# A nanobody against the phosphocarrier protein HPr

A leucine on one helix of HPr sits among several hydrophobic side chains of a nanobody, at the centre of their modelled interface. This HPr comes from Actinomycetes.

Target sequence: MTERRVKIMSRVGLHARPAALFVQTAAKAPMDVTVALDGRDPVNAKSILAVLGLDAHHGEEVTLAAAGDGAEELLTTLEGILSQEEHGRA

Starting nanobody: QVQLQESGGGSVQAGGSLKLSCAASGRTFGSIIIGWFRQAPGQDREFVATINTDGNTEYADSVKGRFTISRDNAKNTGYLQMNSLKPEDTAVYYCAALVFRDGNAEDATLYWGQGTQVTVSS

Predicted structure:
Amino acid sequence: MTERRVKIMSRVGLHARPAALFVQTAAKAPMDVTVALDGRDPVNAKSILAVLGLDAHHGEEVTLAAAGDGAEELLTTLEGILSQEEHGRA
Amino acid sequence: QVQLQESGGGSVQAGGSLKLSCAASGRTFGSIIIGWFRQAPGQDREFVATINTDGNTEYADSVKGRFTISRDNAKNTGYLQMNSLKPEDTAVYYCAALVFRDGNAEDATLYWGQGTQVTVSS
């Protein structure tokens, strides 16, 4: 089990384009992957609706978890998506 | 614009069943993901279940085996069958719909219903 704590640097949080890219990337991976806000139950990172439902905002920290071959590379890629500082428009 | 109309909430005793409905109207373009969330007083809103356009489902661990999400694509309506209800299932249940414009996930819009109360008493 690999875990990665990631601070969300996207100005729109885990919403809109960053969320879509995050979920698309997770969905292509062969292993299960979850995302959780601190203190709350993990959700399937491959489910766009579940991920959007976290309502994770800029500056909040999430925990990513995955296991198996390729988990470290996947989590590094997902971290990169969440760590991009973009000035998103609503 | 998409509008969501929830129905089916109410009060039941523990062990009972309810079936929630969520009718989506307006311009959906056929690409719609339907889901359910719930919020108990003083708690954060919690994911419950979702079903995508091809029928794949996902459930929160707390409801697996007891709740079943389904949809009628011809009516753009989602359903949540809730069996073996427990007092801890008491919450306002919200329907959510994610609508994709022209199949572009980056232009998806998330719509919410107004919520329907489910109360489970001992």

All structures and outcomes here are computed predictions, with no experiment behind them. Nanobody numbering is sequential rather than by an antibody scheme.

That leucine is HPr Leu49, initially contacted by the nanobody's Ile33, Phe37, Thr50 and Ala96. Each candidate mutates the running best, beginning with the starting design, and is compared with it. Mutations always belong to the nanobody, whose binding loops are CDR1, CDR2 and CDR3.

## Glu58→Leu/Ala96→Arg

Glu58 in CDR2 hydrogen-bonds to HPr Asn44, and Ala96 in CDR3 rests against HPr Leu49. The candidate ranks lower, with no reliable pose. Losing the hydrogen bond or pushing a long, charged arginine against leucine could be responsible.

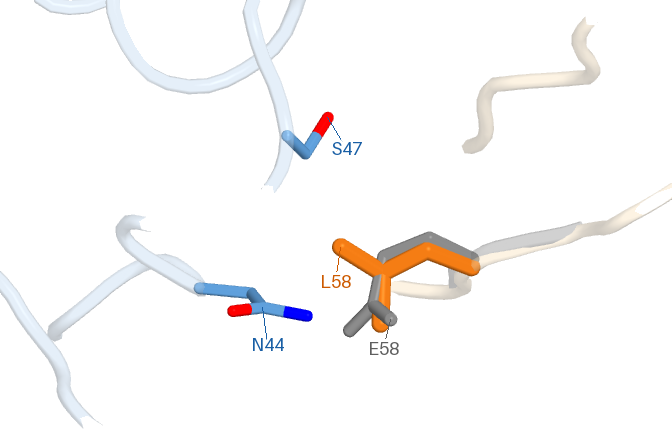
Glu58→Leu overlaid on the earlier pose near HPr Asn44 and Ser47, with the old side chain gray, the new one orange and target residues blue. The close-ups each come from a single predicted structure, whose polar contacts are dashed; a bond that most other predictions lack is treated as absent in the text.

## Gly35→Trp/Ala96→Trp

Gly35 in CDR1 grazes HPr Leu49, while Ala96 packs against it. This pair ranks far lower and has no dependable binding geometry. Two indole rings probably overfill the space that receives the leucine.

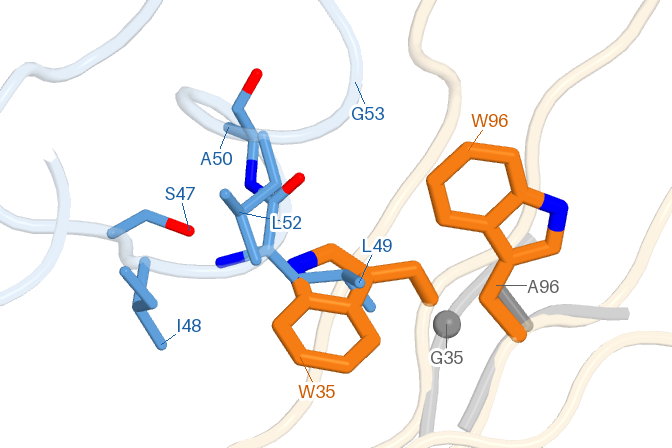
Gly35→Trp/Ala96→Trp overlaid on the earlier pose near HPr Ile48, Leu49 and Leu52.

## Ile34→Val/Ala105→Gly

Ile34 in CDR1 brushes HPr Leu49, and Ala105 in CDR3 lightly meets HPr Ala20 and Gln24. The result ranks worse, and its placement is uncertain. Such faint contacts explain little, though glycine might loosen CDR3.

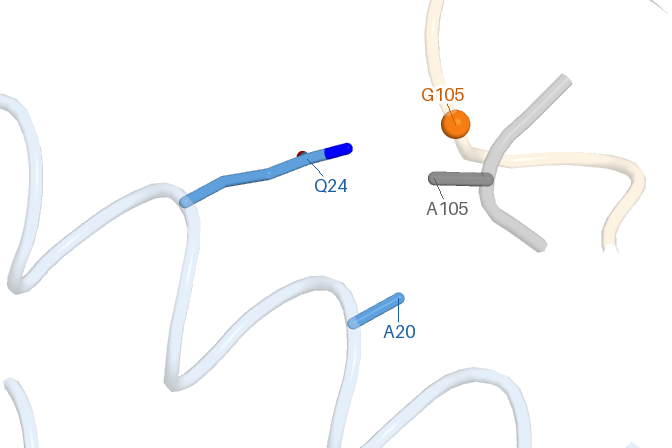
Ala105→Gly beside HPr Ala20 and Gln24.

## Ile34→Leu/Thr50→Ser

Ile34 is marginal to HPr Leu49, whereas Thr50 in CDR2 lies against it. The ranking is essentially unchanged, so the starting design stays. Leu34 and Ser50 reproduce the old contacts, suggesting that threonine's methyl group is dispensable.

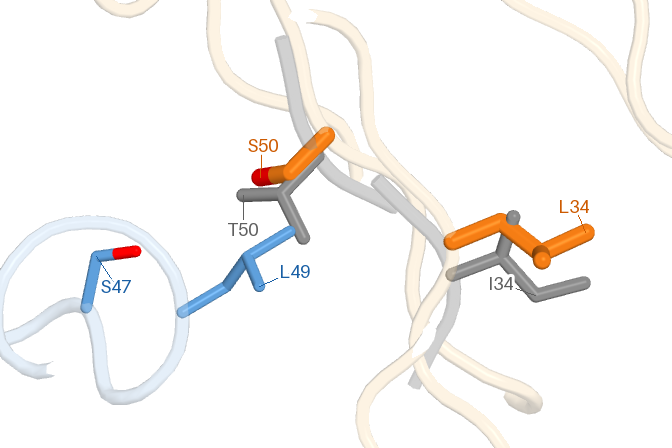
Ile34→Leu/Thr50→Ser near HPr Ser47 and Leu49.

## Glu58→Arg/Leu110→Asp

Glu58 donates nothing to HPr Asn44 but accepts its hydrogen bond, and Leu110 in CDR3 covers HPr Leu52. The candidate is predicted to bind more weakly, without a credible pose. Reversing the charge at 58 may hurt, as may setting a carboxylate against leucine.

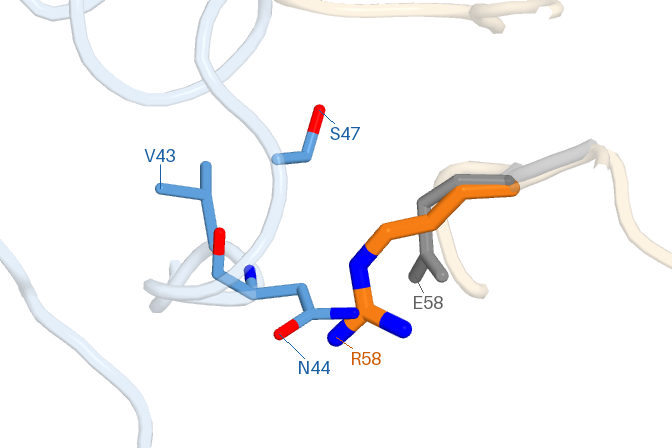
Glu58→Arg overlaid on the earlier pose near HPr Val43, Asn44 and Ser47.

## Ile33→Leu/Ile34→Arg

In CDR1, Ile33 presses on HPr Leu49 and Ile34 only skims it. The pair ranks much worse, and no convincing complex emerges. Position 34 typically faces a nanobody's core, where arginine would be disruptive, although reshaping residue 33 may also matter.

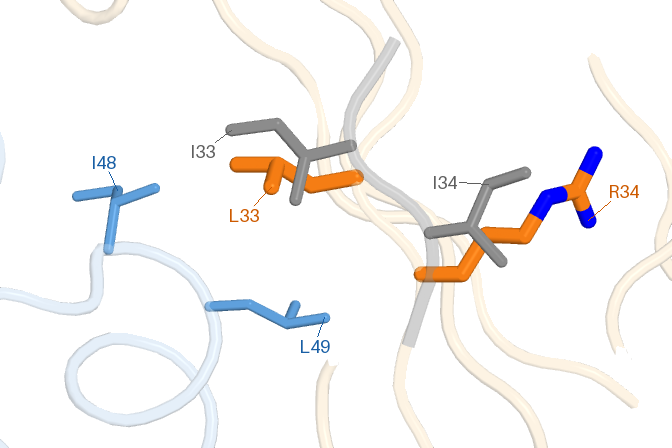
Ile33→Leu/Ile34→Arg near HPr Ile48 and Leu49.

## Gly35→Ala/Ala105→Leu

Both original residues make glancing contacts, Gly35 with HPr Leu49 and Ala105 with HPr Ala20 and Gln24. Enlarging them gives a far lower rank and an unresolved pose. Either could cause crowding, and this candidate alone cannot separate them.

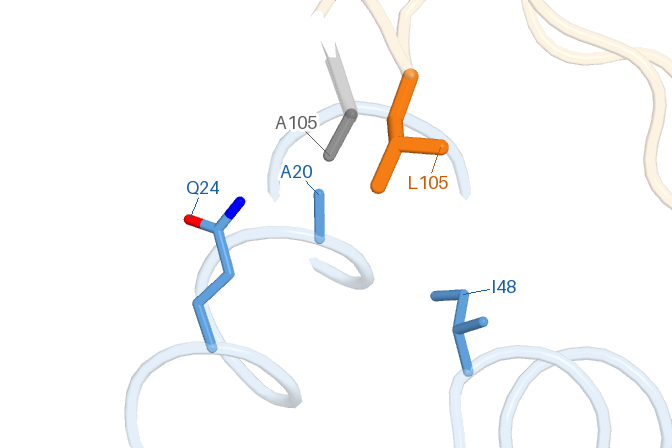
Ala105→Leu near HPr Ala20, Gln24 and Ile48.

## Ile34→Val/Gly35→Leu

These CDR1 neighbours each lie at the fringe of HPr Leu49. The candidate is greatly inferior by the score and cannot be placed reliably. Every replacement of Gly35 so far accompanies a large drop, hinting that a side chain there obstructs the target leucine.

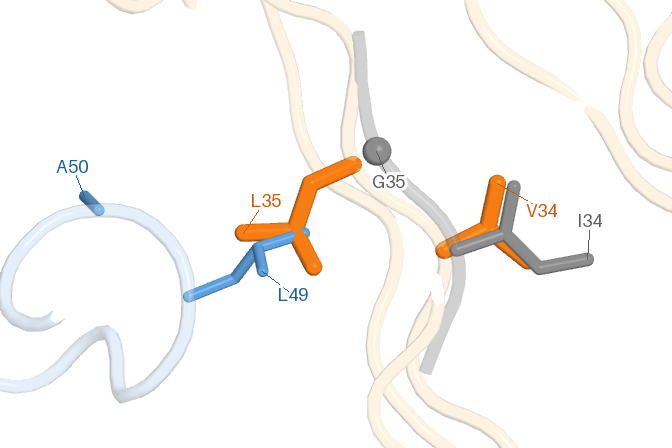
Ile34→Val/Gly35→Leu overlaid on the earlier pose near HPr Leu49 and Ala50.

## Ala105→Leu/Glu106→Phe

Ala105 skims HPr Ala20 and Gln24, while its CDR3 neighbour Glu106 forms a salt bridge with HPr Arg17. This candidate ranks far higher and becomes the running best.

Leu105 reaches HPr Ile48, and Phe106 lies across HPr Arg17, Ala20, Leu21 and Gln24. Burying this helix face, including the aliphatic parts of its polar side chains, plausibly outweighs an exposed salt bridge. The mutations share the credit. Since Leu105 fits here, Gly35→Ala is the likelier cause of the earlier drop.

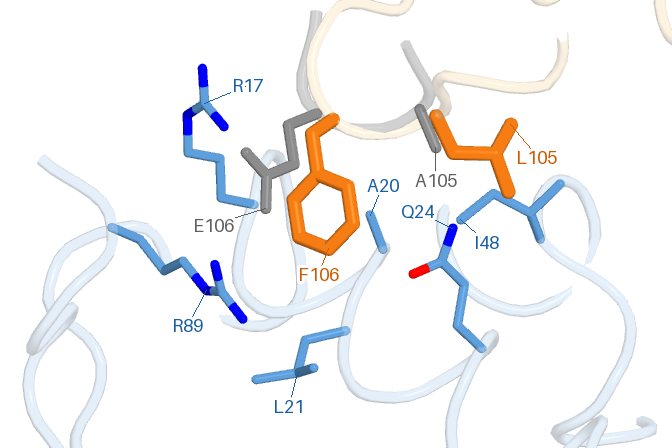
Ala105→Leu/Glu106→Phe against HPr Arg17, Ala20, Leu21, Gln24 and Ile48.

## Leu98→Ile/Leu105→Arg

Leu98 in CDR3 contacts HPr Ile48 and Leu52, and Leu105 also meets Ile48. The mutations rank much lower, leaving the pose in doubt. Arginine brings charge to a hydrophobic contact, a plausible cost, though isoleucine's different shape may contribute.

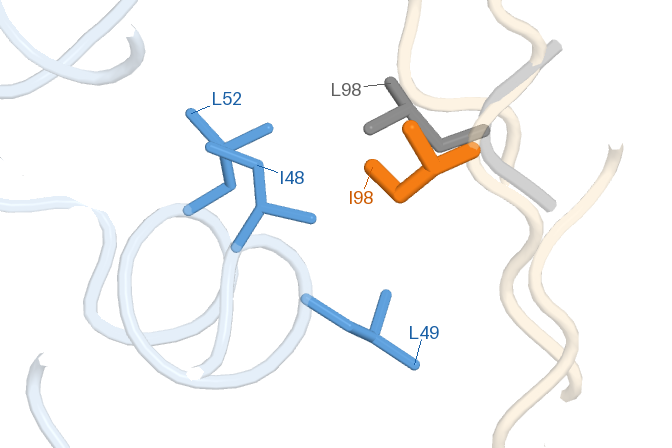
Leu98→Ile near HPr Ile48, Leu49 and Leu52.

## Glu58→Asp/Ala108→Phe

Glu58 hydrogen-bonds to HPr Asn44, and Ala108 in CDR3 has no stable target contact. The candidate is predicted to bind more tightly, and both mutations carry forward.

Asp58 still touches Asn44 but lacks the hydrogen bond, so that bond appears optional. Phe108 meets HPr Ala16, Ala20 and Leu52. Its ring probably buries previously unused hydrophobic surface, although its effect is not isolated.

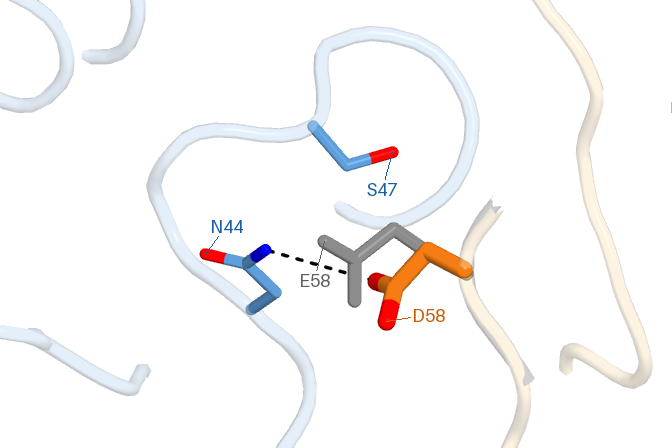
Glu58→Asp beside HPr Asn44 and Ser47.

## Gly35→Asn/Phe100→His

Gly35 borders HPr Leu49, and Phe100 in CDR3 just reaches HPr Ile48. This combination ranks far worse and yields no trustworthy pose. Both mutations add polarity near hydrocarbon, and asparagine again occupies the space glycine leaves open.

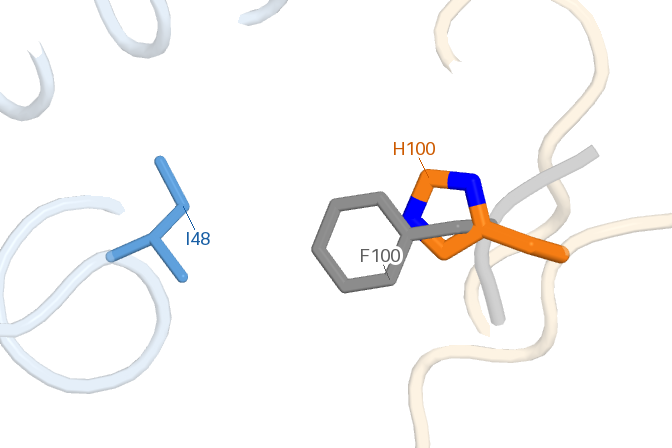
Phe100→His overlaid on the earlier pose near HPr Ile48.

## Ala96→Gly/Leu98→Val

Ala96 contacts HPr Leu49, and Leu98 contacts HPr Ile48 and Leu52. The smaller pair ranks higher and becomes the running best.

Gly96 now only grazes Leu49, while Val98 shifts its packing onto that leucine. Framework Arg45 also gains a hydrogen bond to the backbone of HPr Gly53. Trimming the two side chains may let the target helix settle more favorably.

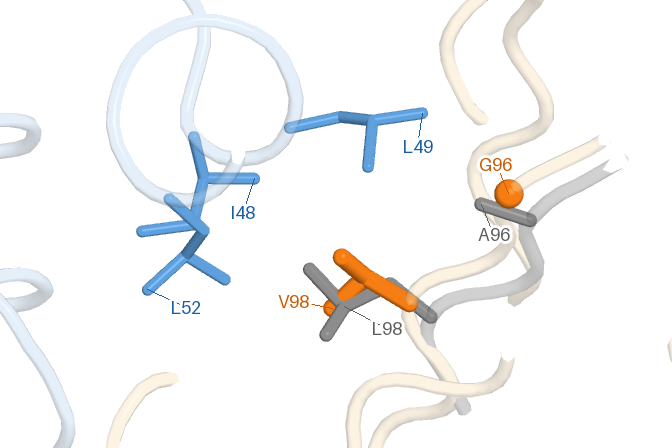
Ala96→Gly/Leu98→Val near HPr Ile48, Leu49 and Leu52.

## Leu105→Asn/Phe108→Trp

In the running best, Leu105 now leans on HPr Gln24, and Phe108 spans HPr Ala16, Ala20 and Leu52. The candidate falls far lower in rank. Asn105 only brushes Ala20 and Gln24, and Trp108 keeps Ala16 and Leu52 but loses Ala20. Poorer packing at both positions is the likely cost.

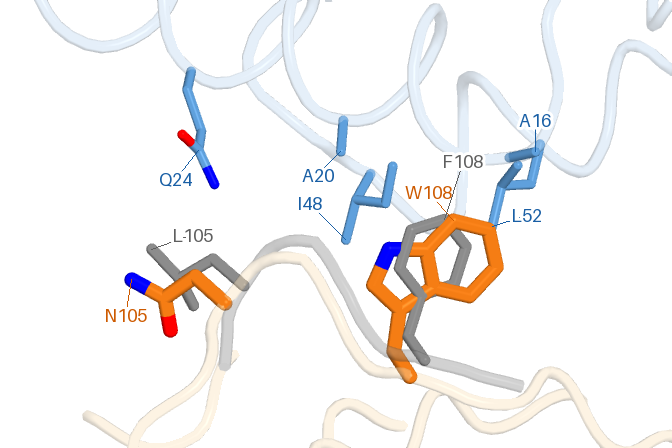
Leu105→Asn/Phe108→Trp near HPr Ala16, Ala20, Gln24 and Leu52.

## Gly96→Phe/Phe108→Ser

Gly96 lies just within reach of HPr Leu49, while Phe108 covers HPr Ala16, Ala20 and Leu52. Much weaker binding is predicted, with no well-defined pose. The pair probably crowds Leu49 while uncovering the neighbouring hydrophobic patch.

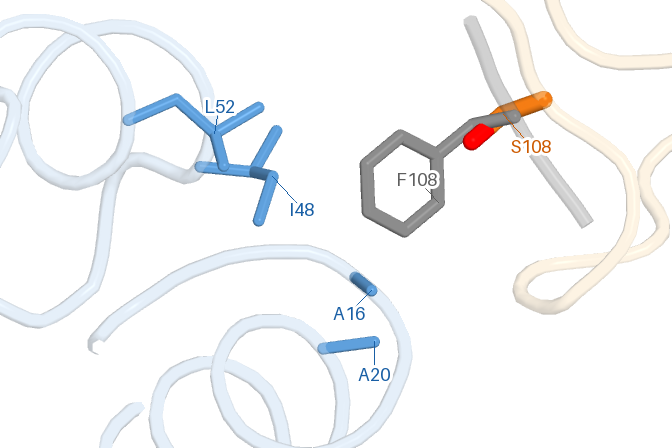
Phe108→Ser overlaid on the earlier pose near HPr Ala16, Ala20, Ile48 and Leu52.

## Phe106→Tyr/Leu110→Ile

Phe106 rests on HPr Arg17, Ala20, Leu21 and Gln24, and Leu110 on HPr Leu52. The candidate ranks worse. Tyr106 keeps the same partners, and Ile110 retains Leu52 and adds Leu49, so the contacts do not explain the decline. Burying a hydroxyl or altering the branching could carry a cost.

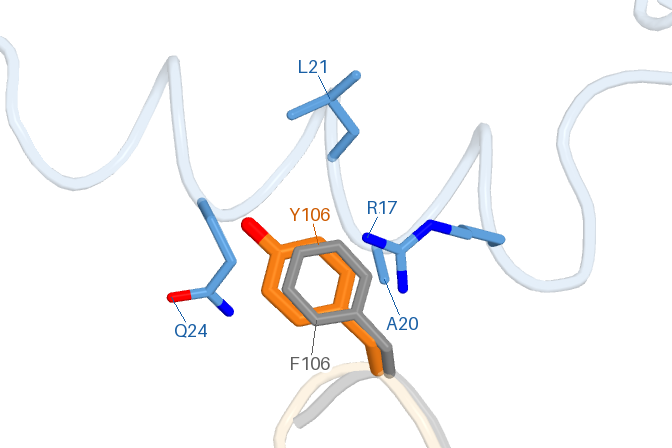
Phe106→Tyr against HPr Arg17, Ala20, Leu21 and Gln24.

## Ile34→Val/Phe108→Val

Ile34 touches HPr Leu49 faintly, and Phe108 bridges HPr Ala16, Ala20 and Leu52. This pair ranks lower. Val34 keeps its faint contact, but Val108 loses Ala20. Framework Phe47 gains contact with Leu49, while Arg45 loses its hydrogen bond to HPr Gly53. Valine may be too short for position 108, though Val34 also appears only in lower-ranked candidates.

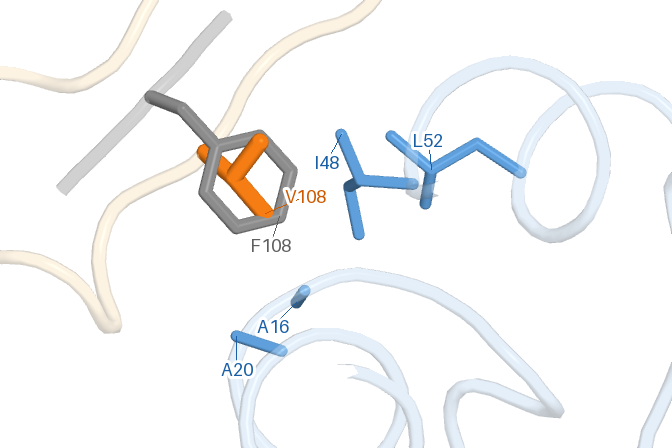
Phe108→Val near HPr Ala16, Ala20, Ile48 and Leu52.

## The resulting design

The best design overall carries Glu58→Asp/Ala96→Gly/Leu98→Val/Ala105→Leu/Glu106→Phe/Ala108→Phe. It ranks far above the start, and its interface is predicted with confidence.

Final nanobody: QVQLQESGGGSVQAGGSLKLSCAASGRTFGSIIIGWFRQAPGQDREFVATINTDGNTDYADSVKGRFTISRDNAKNTGYLQMNSLKPEDTAVYYCGAVVFRDGNLFDFTLYWGQGTQVTVSS

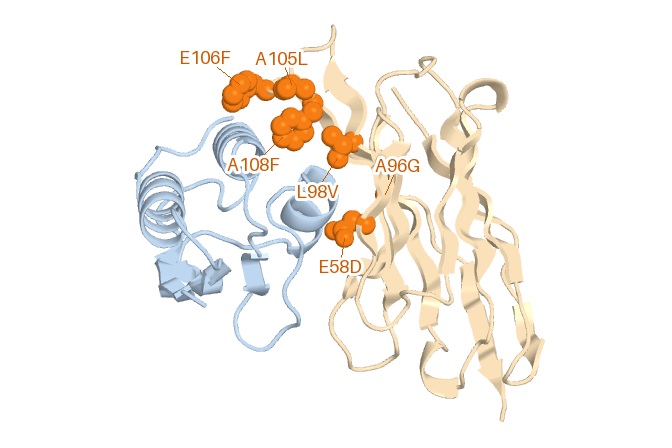
The final complex, with HPr pale blue, the nanobody pale orange and side chains that differ from the start as orange spheres.

## What HPr wants from a binder

The predictions favor a hydrophobic cradle with room for HPr Leu49. The nanobody's Ile33, Phe37 and Val98 supply the packing, while glycines at 35 and 96 appear to leave the necessary space. Leu110 covers HPr Leu52, and the framework supports the same helix through Phe47 on HPr Ala50 and Trp112 and Arg45 at HPr Gly53.

They also favor phenylalanine at nanobody position 106, across HPr Arg17, Ala20, Leu21 and Gln24, and at 108, against HPr Ala16, Ala20 and Leu52, with leucine at 105. Aspartate suffices at 58 beside HPr Asn44. Neither the original hydrogen bond there nor the salt bridge to Arg17 seems essential.

Because the mutations come in pairs, individual preferences remain inferences. With that caution, the predictions argue against any side chain at 35, bulk at 96, charged or polar residues at 105 and 110, and rings or chains at 108 that fail to reach HPr Ala20.